# Mutating a nanobody against a Pontibacter STAS/SEC14 protein

The starting design is a 117-residue nanobody that sits against a largely helical face of a STAS/SEC14 domain-containing protein from Pontibacter. All structures and binding outcomes here are computed predictions; none comes from an experiment.

Target sequence: MMISRNNTSEVRFDPLHDRLQVHCSRSFDSAGFRSSLLEALTFAKAHYVKHWLLDLREIGELSEEDETWVYAQLFPEMMMTLGEENYLAVLIPEPCYQHLLKESGAEGLTSYNSFIIIHNFYEPEKAHAWLNRRSPHAA

Starting nanobody: QVQLQESGGGLVEAGGSLRLSCLGSGLLSNLLSVGWFRQAPGKEREFVASIDTIGGSTNYADSVKGRFTISRDNAKNTVYLQMSSLKPEDTAVYYCAGGRLTRPSVWGQGTQVTVSS

A model of the two together, with the target as the first chain:
């Protein structure tokens, strides 16, 4: 189900897995990216969705500014309105994944935060499986 | 961009205490988390402790649980590692690290901690 789309990103809801999916295209634009995440959050608040797939494979690393915005604006709102155990799977290009693994080991690929639990992947199948193990239907 | 600088390392006797500091040149709140890692000669770098930027949850390696305490002072833009009941096996270079979502972690230069028997 399409929730929103702009030049940079699209937001879909998968009702079968109770999951928001945000896909960022090569035509990356910071304003479009942030707008899409806010629209996804509005939907998540209204429908109590706590499982997210963020697909960044076409763009790679987020800028310093966009990452700071995620930590300073998006995450606090998620925590305040949805509480604990929000799961975010982040798909990144394999070179980005290998760099994170080399620099930080397994700790760099998993969030320490009990409110927003983050894990990076480069293989879509593993990201889906990880989110499925956290699904209310799988519990 | 956030840069990290450790301080507070030194020589201490077994059973003693030491407090490490990690000062950010930019706001530590611009990082996902701040943590401490250590590396002894000839060993791989290992996780010690971390504190999340949002929510303030802490996490500890089993080898330091109950002896080390991580804390944050936002007014001073500093994260601390209070080490007590120190043992010779705690001897290492201690690194402060800042976690990020898709970008590589930020690392300090390290501070030497030496625990003598």
């Amino acid at each position: 189900m399409m929730i929103s789309r702009n030049n940079t990103s699209e937001v879909r809801f998968d009702p079968l897995h109770d999951r928001l999916q945000v896909h960022c295209s090569r035509s990356f634009d910071s304003a479009g990216f942030r707008s899409s995440l806010l629209e996804a959050l509005t939907f998540a608040k209204a429908h109590y969705v706590k499982h997210w797939l963020l697909d960044l494979r076409e763009i790679g690393e987020l800028s310093e500014e966009d990452e700071t915005w995620v930590y300073a604006q998006l995450f606090p709102e998620m925590m305040m309105t949805l509480g604990e155990e929000n799961y975010l799977a982040v798909l990144i290009p394999e070179p980005c994944y290998q760099h994170l693994l080399k620099e930080s080991g397994a700790e760099g690929l998993t969030s320490y935060n009990s409110f927003i639990i983050i894990h990076n992947f480069y293989e879509p199948e593993k990201a889906h499986a990880w989110l499925n193990r956290r699904s209310p239907h799988a519990a | 961009q956030v840069q990290l600088q450790e301080s507070g390392g030194g020589l201490v006797e077994a059973g003693g205490s030491l407090r490490l500091s990690c000062l950010g040149s930019g706001l530590l709140s611009n990082l996902l988390s701040v943590g401490w890692f250590r590396q002894a000669p000839g060993k791989e770098r290992e996780f010690v402790a971390s504190i999340d930027t949002i929510g303030g949850s802490t996490n500890y390696a089993d080898s330091v649980k109950g002896r080390f305490t991580i804390s944050r002072d936002n007014a001073k833009n500093t994260v601390y590692l209070q080490m007590s009941s120190l043992k010779p096996e705690d001897t290492a270079v201690y690194y402060c690290a800042g976690g990020r979502l898709t970008r590589p972690s930020v690392w300090g230069q390290g501070t030497q901690v030496t625990v003598s028997s």

Numbering is sequential along each chain, with no antibody scheme applied. CDR3 makes most of the contacts. Its backbone at L101, T102 and R103 hydrogen-bonds to target E67, while its arginines R100 and R103 pair with acidic target residues, E64 for both and E61 for the latter. Binder L101 and L32, from CDR1, lie against target Y71 and I118. In CDR2, I54 rests on target P76 and M79.

Each variant is compared with the parent sequence, meaning the best design up to that point.

## 1. I54Q/R100Y

I54Q/R100Y ranks higher and becomes the parent sequence. In CDR2, position 54 leaves target P76 and M79 for Y71 and Y112. In CDR3, tyrosine trades the salt bridge with target E64 for a hydrogen bond and lies along E64 and E67. The ring's packing may compensate for the lost charge, but the two mutations cannot be credited separately.

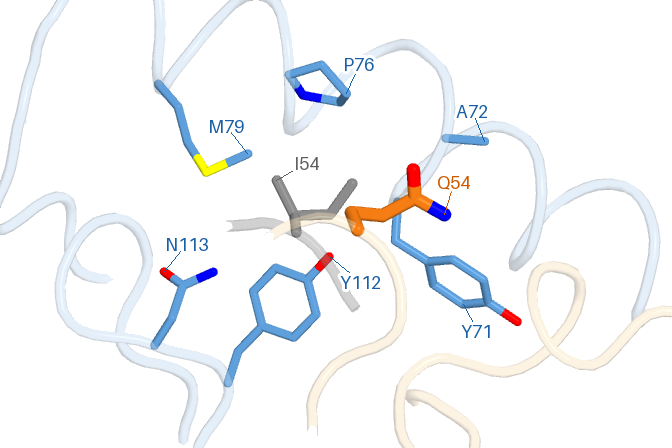
Binder I54Q near target Y71, P76, M79 and Y112, with the old side chain gray, the new one orange and target residues blue. Here and below, any dashes link polar atoms that lie close in one sampled model; a bond that most other predictions lack is treated as absent in the text.

## 2. N59H/G99R/T102V/S105N

N59H/G99R/T102V/S105N is a predicted gain, and all four mutations are carried forward. H59 gives CDR2 a contact with target Y112, and binder R99 reaches target G108 and S111, which glycine did not. Binder V102 gives up threonine's side-chain hydrogen bonds but adds target L56 and E61 to its packing against L62 and I92. Binder N105 adds a hydrogen bond to target S104. Any of these could contribute.

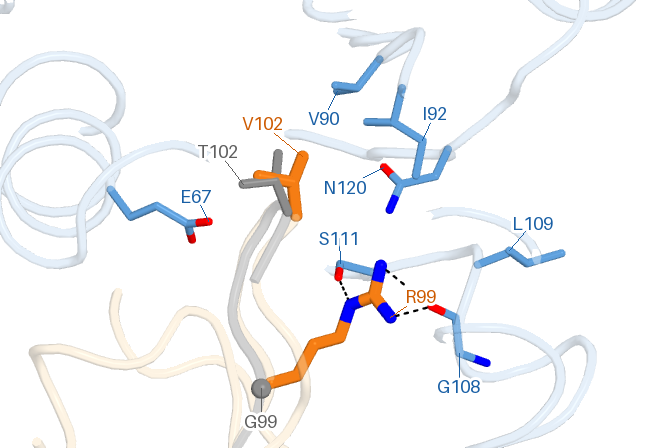
Binder T102V and G99R with target E67, I92, G108 and S111.

## 3. L31M/H59Y/R99V/Y100M

The calculation strongly disfavors L31M/H59Y/R99V/Y100M. It finds no reliable binding mode, so the new contacts are unknown. Valine and methionine cannot reproduce the side-chain hydrogen bonds from binder R99 and Y100 to target G108, S111 and E64, but with all three CDRs altered the cause stays open.

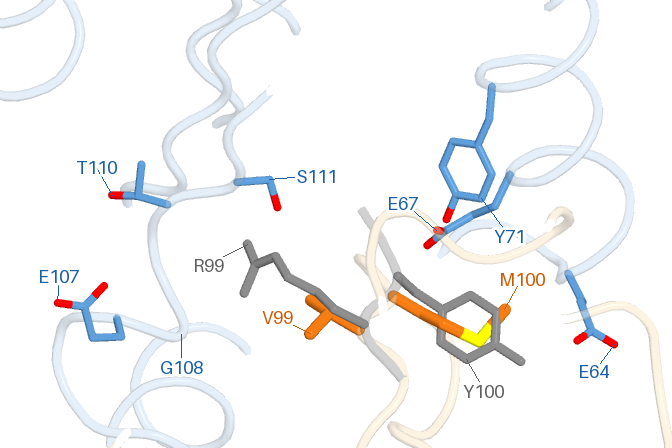
Binder R99V and Y100M, overlaid on the parent's pose, near target E64, E67, G108 and S111.

## 4. L101E/R103M

L101E/R103M, both in CDR3, ranks far lower. In the parent sequence, L101 lies on target V90 and I118, and R103 pairs with target E61. The variant cannot be placed with confidence, but putting a carboxylate on a hydrophobic patch, while removing a positive charge beside several target glutamates, is plausibly costly.

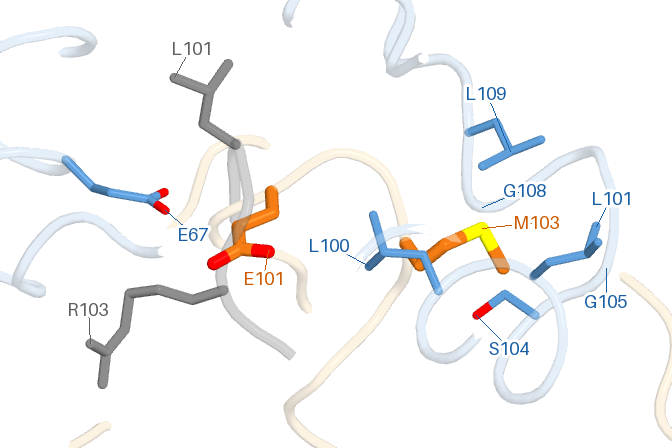
Binder L101E and R103M, overlaid on the parent's pose, with target E67, S104 and L109.

## 5. S57T

S57T leaves the ranking essentially unchanged and is not kept. This CDR2 residue still touches target N113 but loses its hydrogen bond to S114, while the backbone of binder V2 gains one to target E64. Either the changes offset each other or neither matters much.

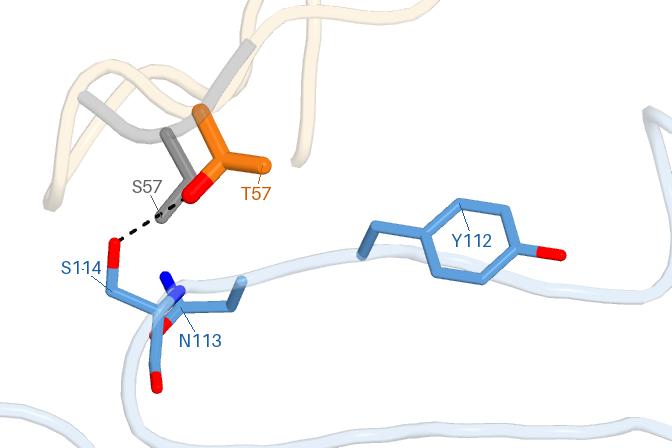
Binder S57T beside target Y112, N113 and S114.

## 6. L31R/P104F

L31R/P104F is expected to reduce affinity sharply. The nanobody shifts, and position 31, formerly just grazing target Y71, bonds to it through the backbone and reaches M79. Binder F104 loses proline's contact with target H99. Binder L32 also leaves target I118, and binder Y100 loses its bond to target E64. The new CDR1 contacts apparently do not repay the disturbance.

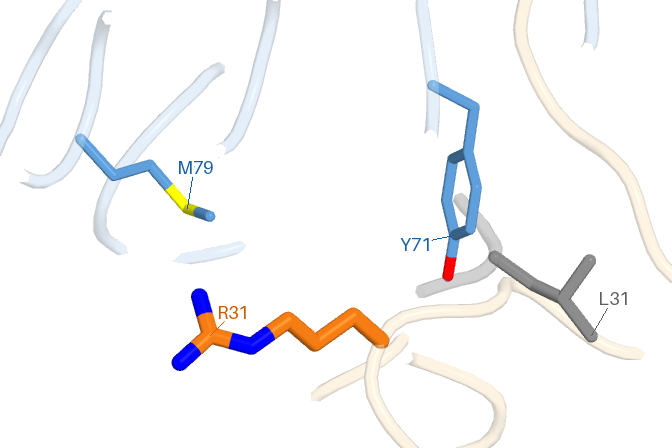
Binder L31R near target Y71 and M79, with the old binder overlaid on the new pose.

## 7. N30P/R99L

N30P/R99L brings a large predicted loss. Leucine at binder position 99 drops the hydrogen bonds to target G108 and S111 and only brushes Y71. Proline removes the faint contacts of binder N30 and may distort CDR1. CDR2 loosens too, with Q54 and H59 losing their packing on the target.

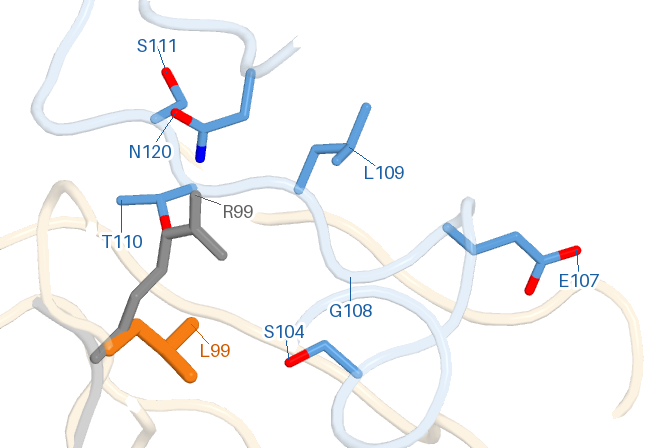
Binder R99L near target G108, L109 and S111.

## 8. L32T/V102A

L32T/V102A is computed to be very unfavorable. Binder T32 keeps target Y71 but no longer reaches S111 or I118. Binder A102 retains the backbone bond to target E67 and loses all of valine's packing on L56, E61, L62 and I92. Both mutations remove nonpolar bulk, probably leaving these sites underfilled.

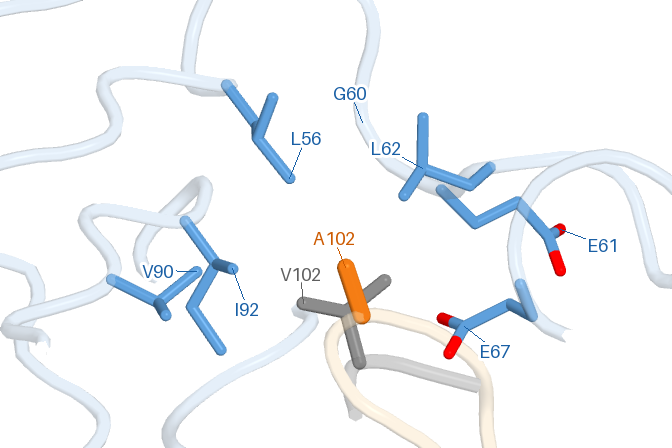
Binder V102A among target L56, E61, L62 and I92.

## 9. L31Y/L32R/L101Q/P104D

With L31Y/L32R/L101Q/P104D, the design ranks much lower. No dependable pose emerges. Binder L32 and L101, which shared target I118, and P104, which lay on target H99, all become polar or charged, so lost hydrophobic contact is a reasonable suspect.

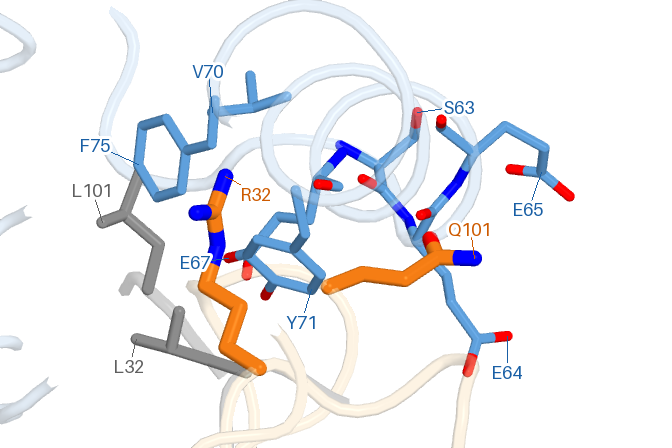
Binder L101Q and L32R, overlaid on the parent's pose, near target E64, E67, Y71 and F75.

## 10. Y100W

Y100W is computed to be about neutral, so tyrosine stays. The indole covers target E64 and E67 and adds Y71, but loses the hydrogen bond to E64. Binder R103 gains a salt bridge to that glutamate, while binder Q54 leaves target Y71. Either aromatic ring seems to serve along this helix.

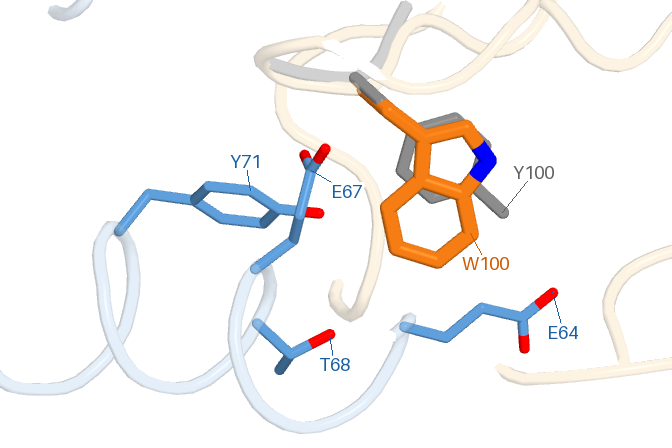
Binder Y100W against target E64, E67, T68 and Y71.

## 11. S29D/N30S/L31V/R103K

S29D/N30S/L31V/R103K is disfavored by the calculation. The three CDR1 positions stay peripheral, although S30 gains a backbone bond to target Y71. Binder K103 still lies along target E64 and E67, but lacks arginine's salt bridge to E61 and its bond to the L62 backbone. That may contribute, as may the added negative charge near an acidic surface; neither is isolated.

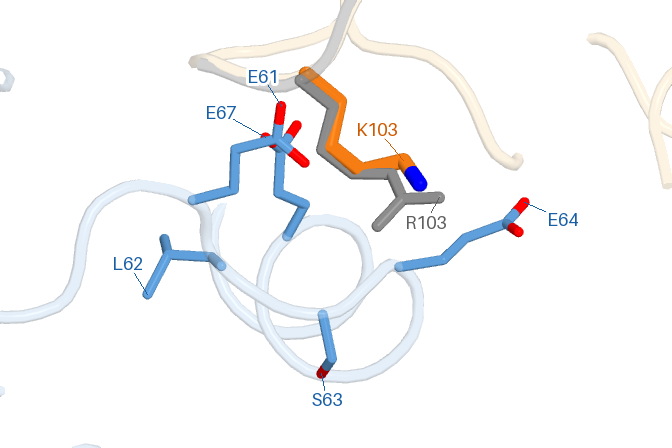
Binder R103K beside target E61, L62, E64 and E67.

## 12. L32Y/D52T/G55R/L101Y

A large predicted loss follows from L32Y/D52T/G55R/L101Y. The pose is too uncertain to read. Two tyrosines may crowd the patch around target I118 where the leucines fitted, though CDR2 also changes, both at D52, which touched target N113, and at the previously unengaged G55.

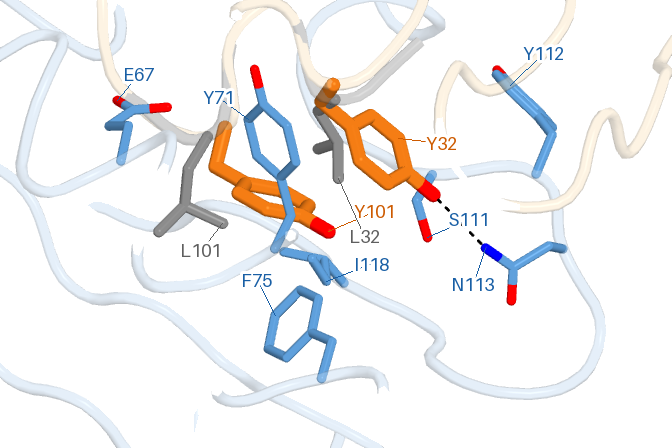
Binder L101Y and L32Y with target E67, Y71, F75 and I118.

## 13. S29F/Q54W/V102Y/N105K

S29F/Q54W/V102Y/N105K ranks far below the parent sequence. All four side chains grow, and the complex has no well-defined arrangement. Tyrosine may be too big for valine's place among target L56, L62 and I92, but the binder's contacts from Q54 to target Y71 and from N105 to target E103 and S104 are also at risk.

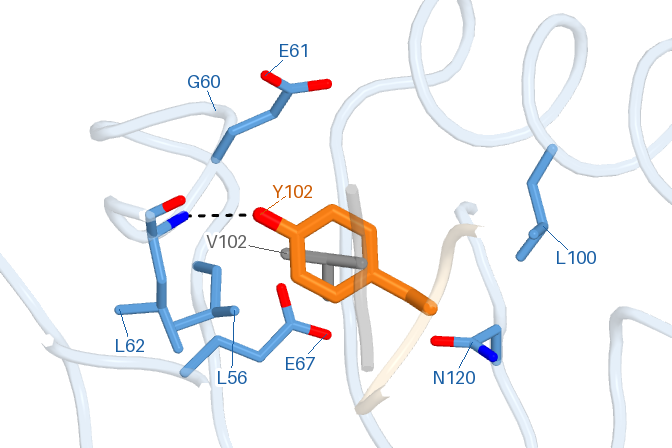
Binder V102Y with target L56, E61, L62 and E67.

## 14. L32D

L32D alone is expected to reduce affinity greatly. Aspartate still touches target Y71 but loses S111 and I118, and new contacts from binder Q54, H59 and R99 do not rescue it. This isolates CDR1 position 32 as important, most likely because a short, charged side chain both uncovers the hydrophobic patch and is costly to remove from water.

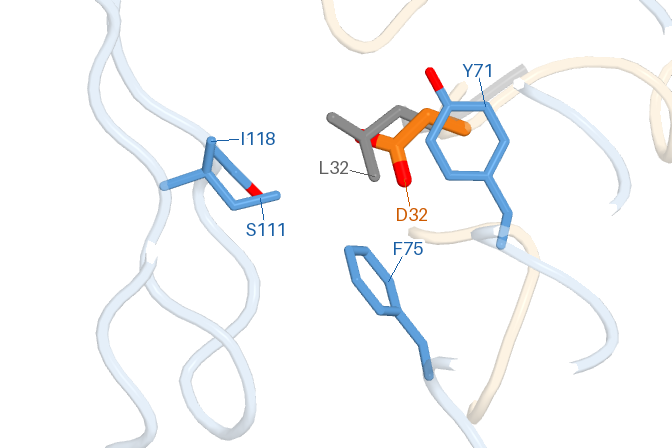
Binder L32D near target Y71, F75, S111 and I118.

## 15. G55V

G55V is expected to enhance affinity and joins the parent sequence. Glycine made no persistent contact, whereas valine extends from CDR2 onto target M79 and F115. Binder R99 also settles against target L109. The gain probably comes from covering nonpolar surface that the loop had left unused.

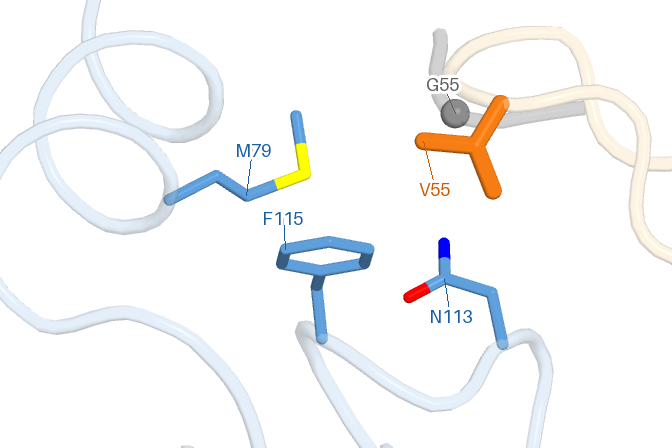
Binder G55V beside target M79, N113 and F115.

## 16. L31P/D52P/R99K/N105Q

L31P/D52P/R99K/N105Q is strongly disfavored by the calculation. Binder P52 keeps little of aspartate's contact with target N113. Binder K99 exchanges target L109 for a bond to the G108 backbone, and binder Q105 leaves target E103 while staying on S104. Binder P31 remains marginal, but its neighbors N30 and L32 lose their packing on target T68 and I118, suggesting that proline reshapes CDR1.

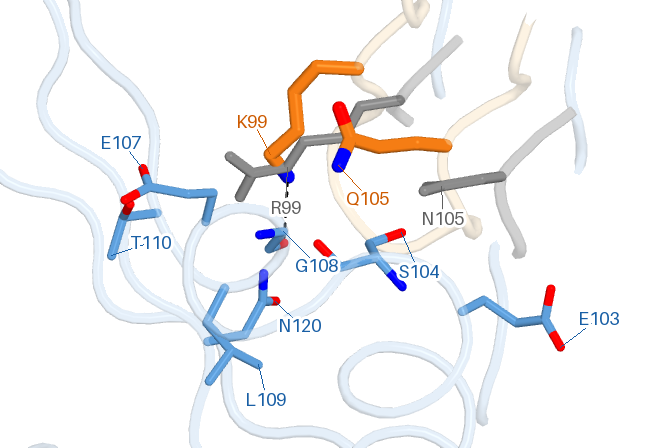
Binder R99K and N105Q near target E103, S104, G108 and L109.

## 17. V102T/R103S

V102T/R103S ranks about level with the parent sequence and is not adopted. Binder T102 packs less widely but regains side-chain hydrogen bonds to target L62 and E67. Binder S103 loses arginine's packing and the salt bridge to target E61, yet still bonds to the L62 backbone. Both keep their backbone bonds to target E67. The salt bridge thus looks dispensable, at least with threonine next door.

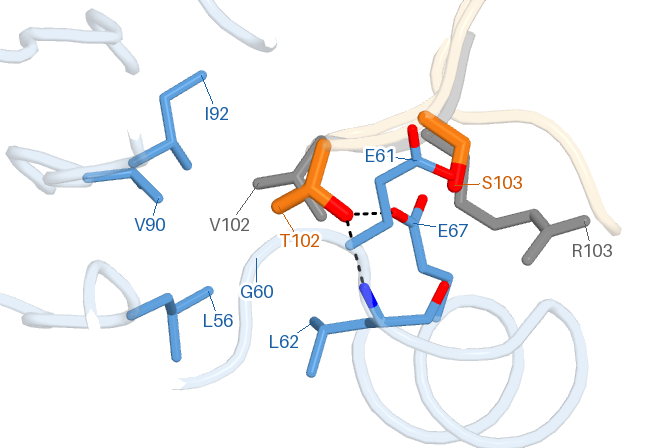
Binder V102T and R103S with target E61, L62, E67 and I92.

## 18. N30Q/R99I

N30Q/R99I makes no appreciable predicted difference, and the parent sequence stands. Binder Q30 preserves asparagine's contacts with target T68, while binder I99 loses target L109 and finds no steady replacement. Arginine therefore seems inessential here. That casts suspicion on the proline in variant 7, although the parent and the substitution at 99 both differed.

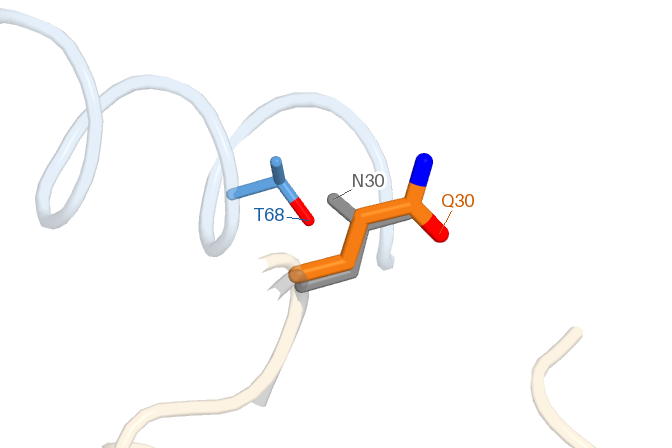
Binder N30Q beside target T68.

## What this target asks of a binder

The best design is variant 15, which carries I54Q/G55V/N59H/G99R/R100Y/T102V/S105N. It ranks far higher than the start, and its interface is predicted with confidence.

Final nanobody: QVQLQESGGGLVEAGGSLRLSCLGSGLLSNLLSVGWFRQAPGKEREFVASIDTQVGSTHYADSVKGRFTISRDNAKNTVYLQMSSLKPEDTAVYYCAGRYLVRPNVWGQGTQVTVSS

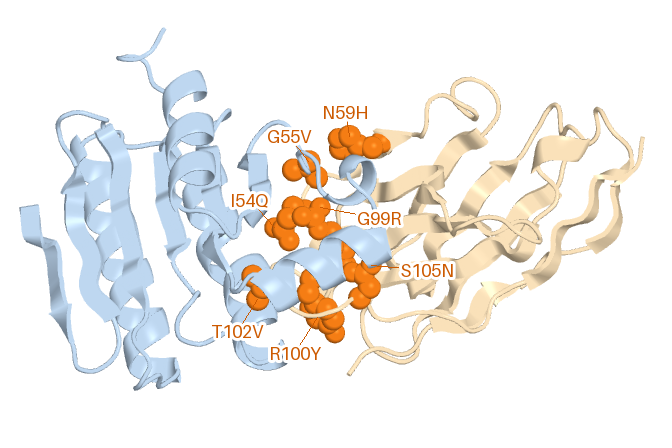
The final complex, with the target pale blue, the binder pale orange and side chains that differ from the start as orange spheres.

The predictions favor a binder whose CDR3 backbone at 101 to 103 hydrogen-bonds to target E67, with leucines at binder positions 32 and 101 covering target Y71 and I118. The evidence is direct for 32, whereas 101 changed only alongside other residues. A compact hydrophobe at binder position 55, reaching target M79 and F115, is the one gain traced to a single mutation.

Around that core, the calculations favor tyrosine or tryptophan at binder position 100 and accept valine or threonine at 102. At 103 they accept side chains that bond to the target L62 backbone: arginine, or serine when paired with T102. Despite the target's many glutamates, fit appears to matter more than salt bridges.

They argue against aspartate at binder position 32 and, less directly, against polar or bulkier replacements for either core leucine, alanine or tyrosine at 102, replacing P104, and introducing prolines into CDR1 or CDR2.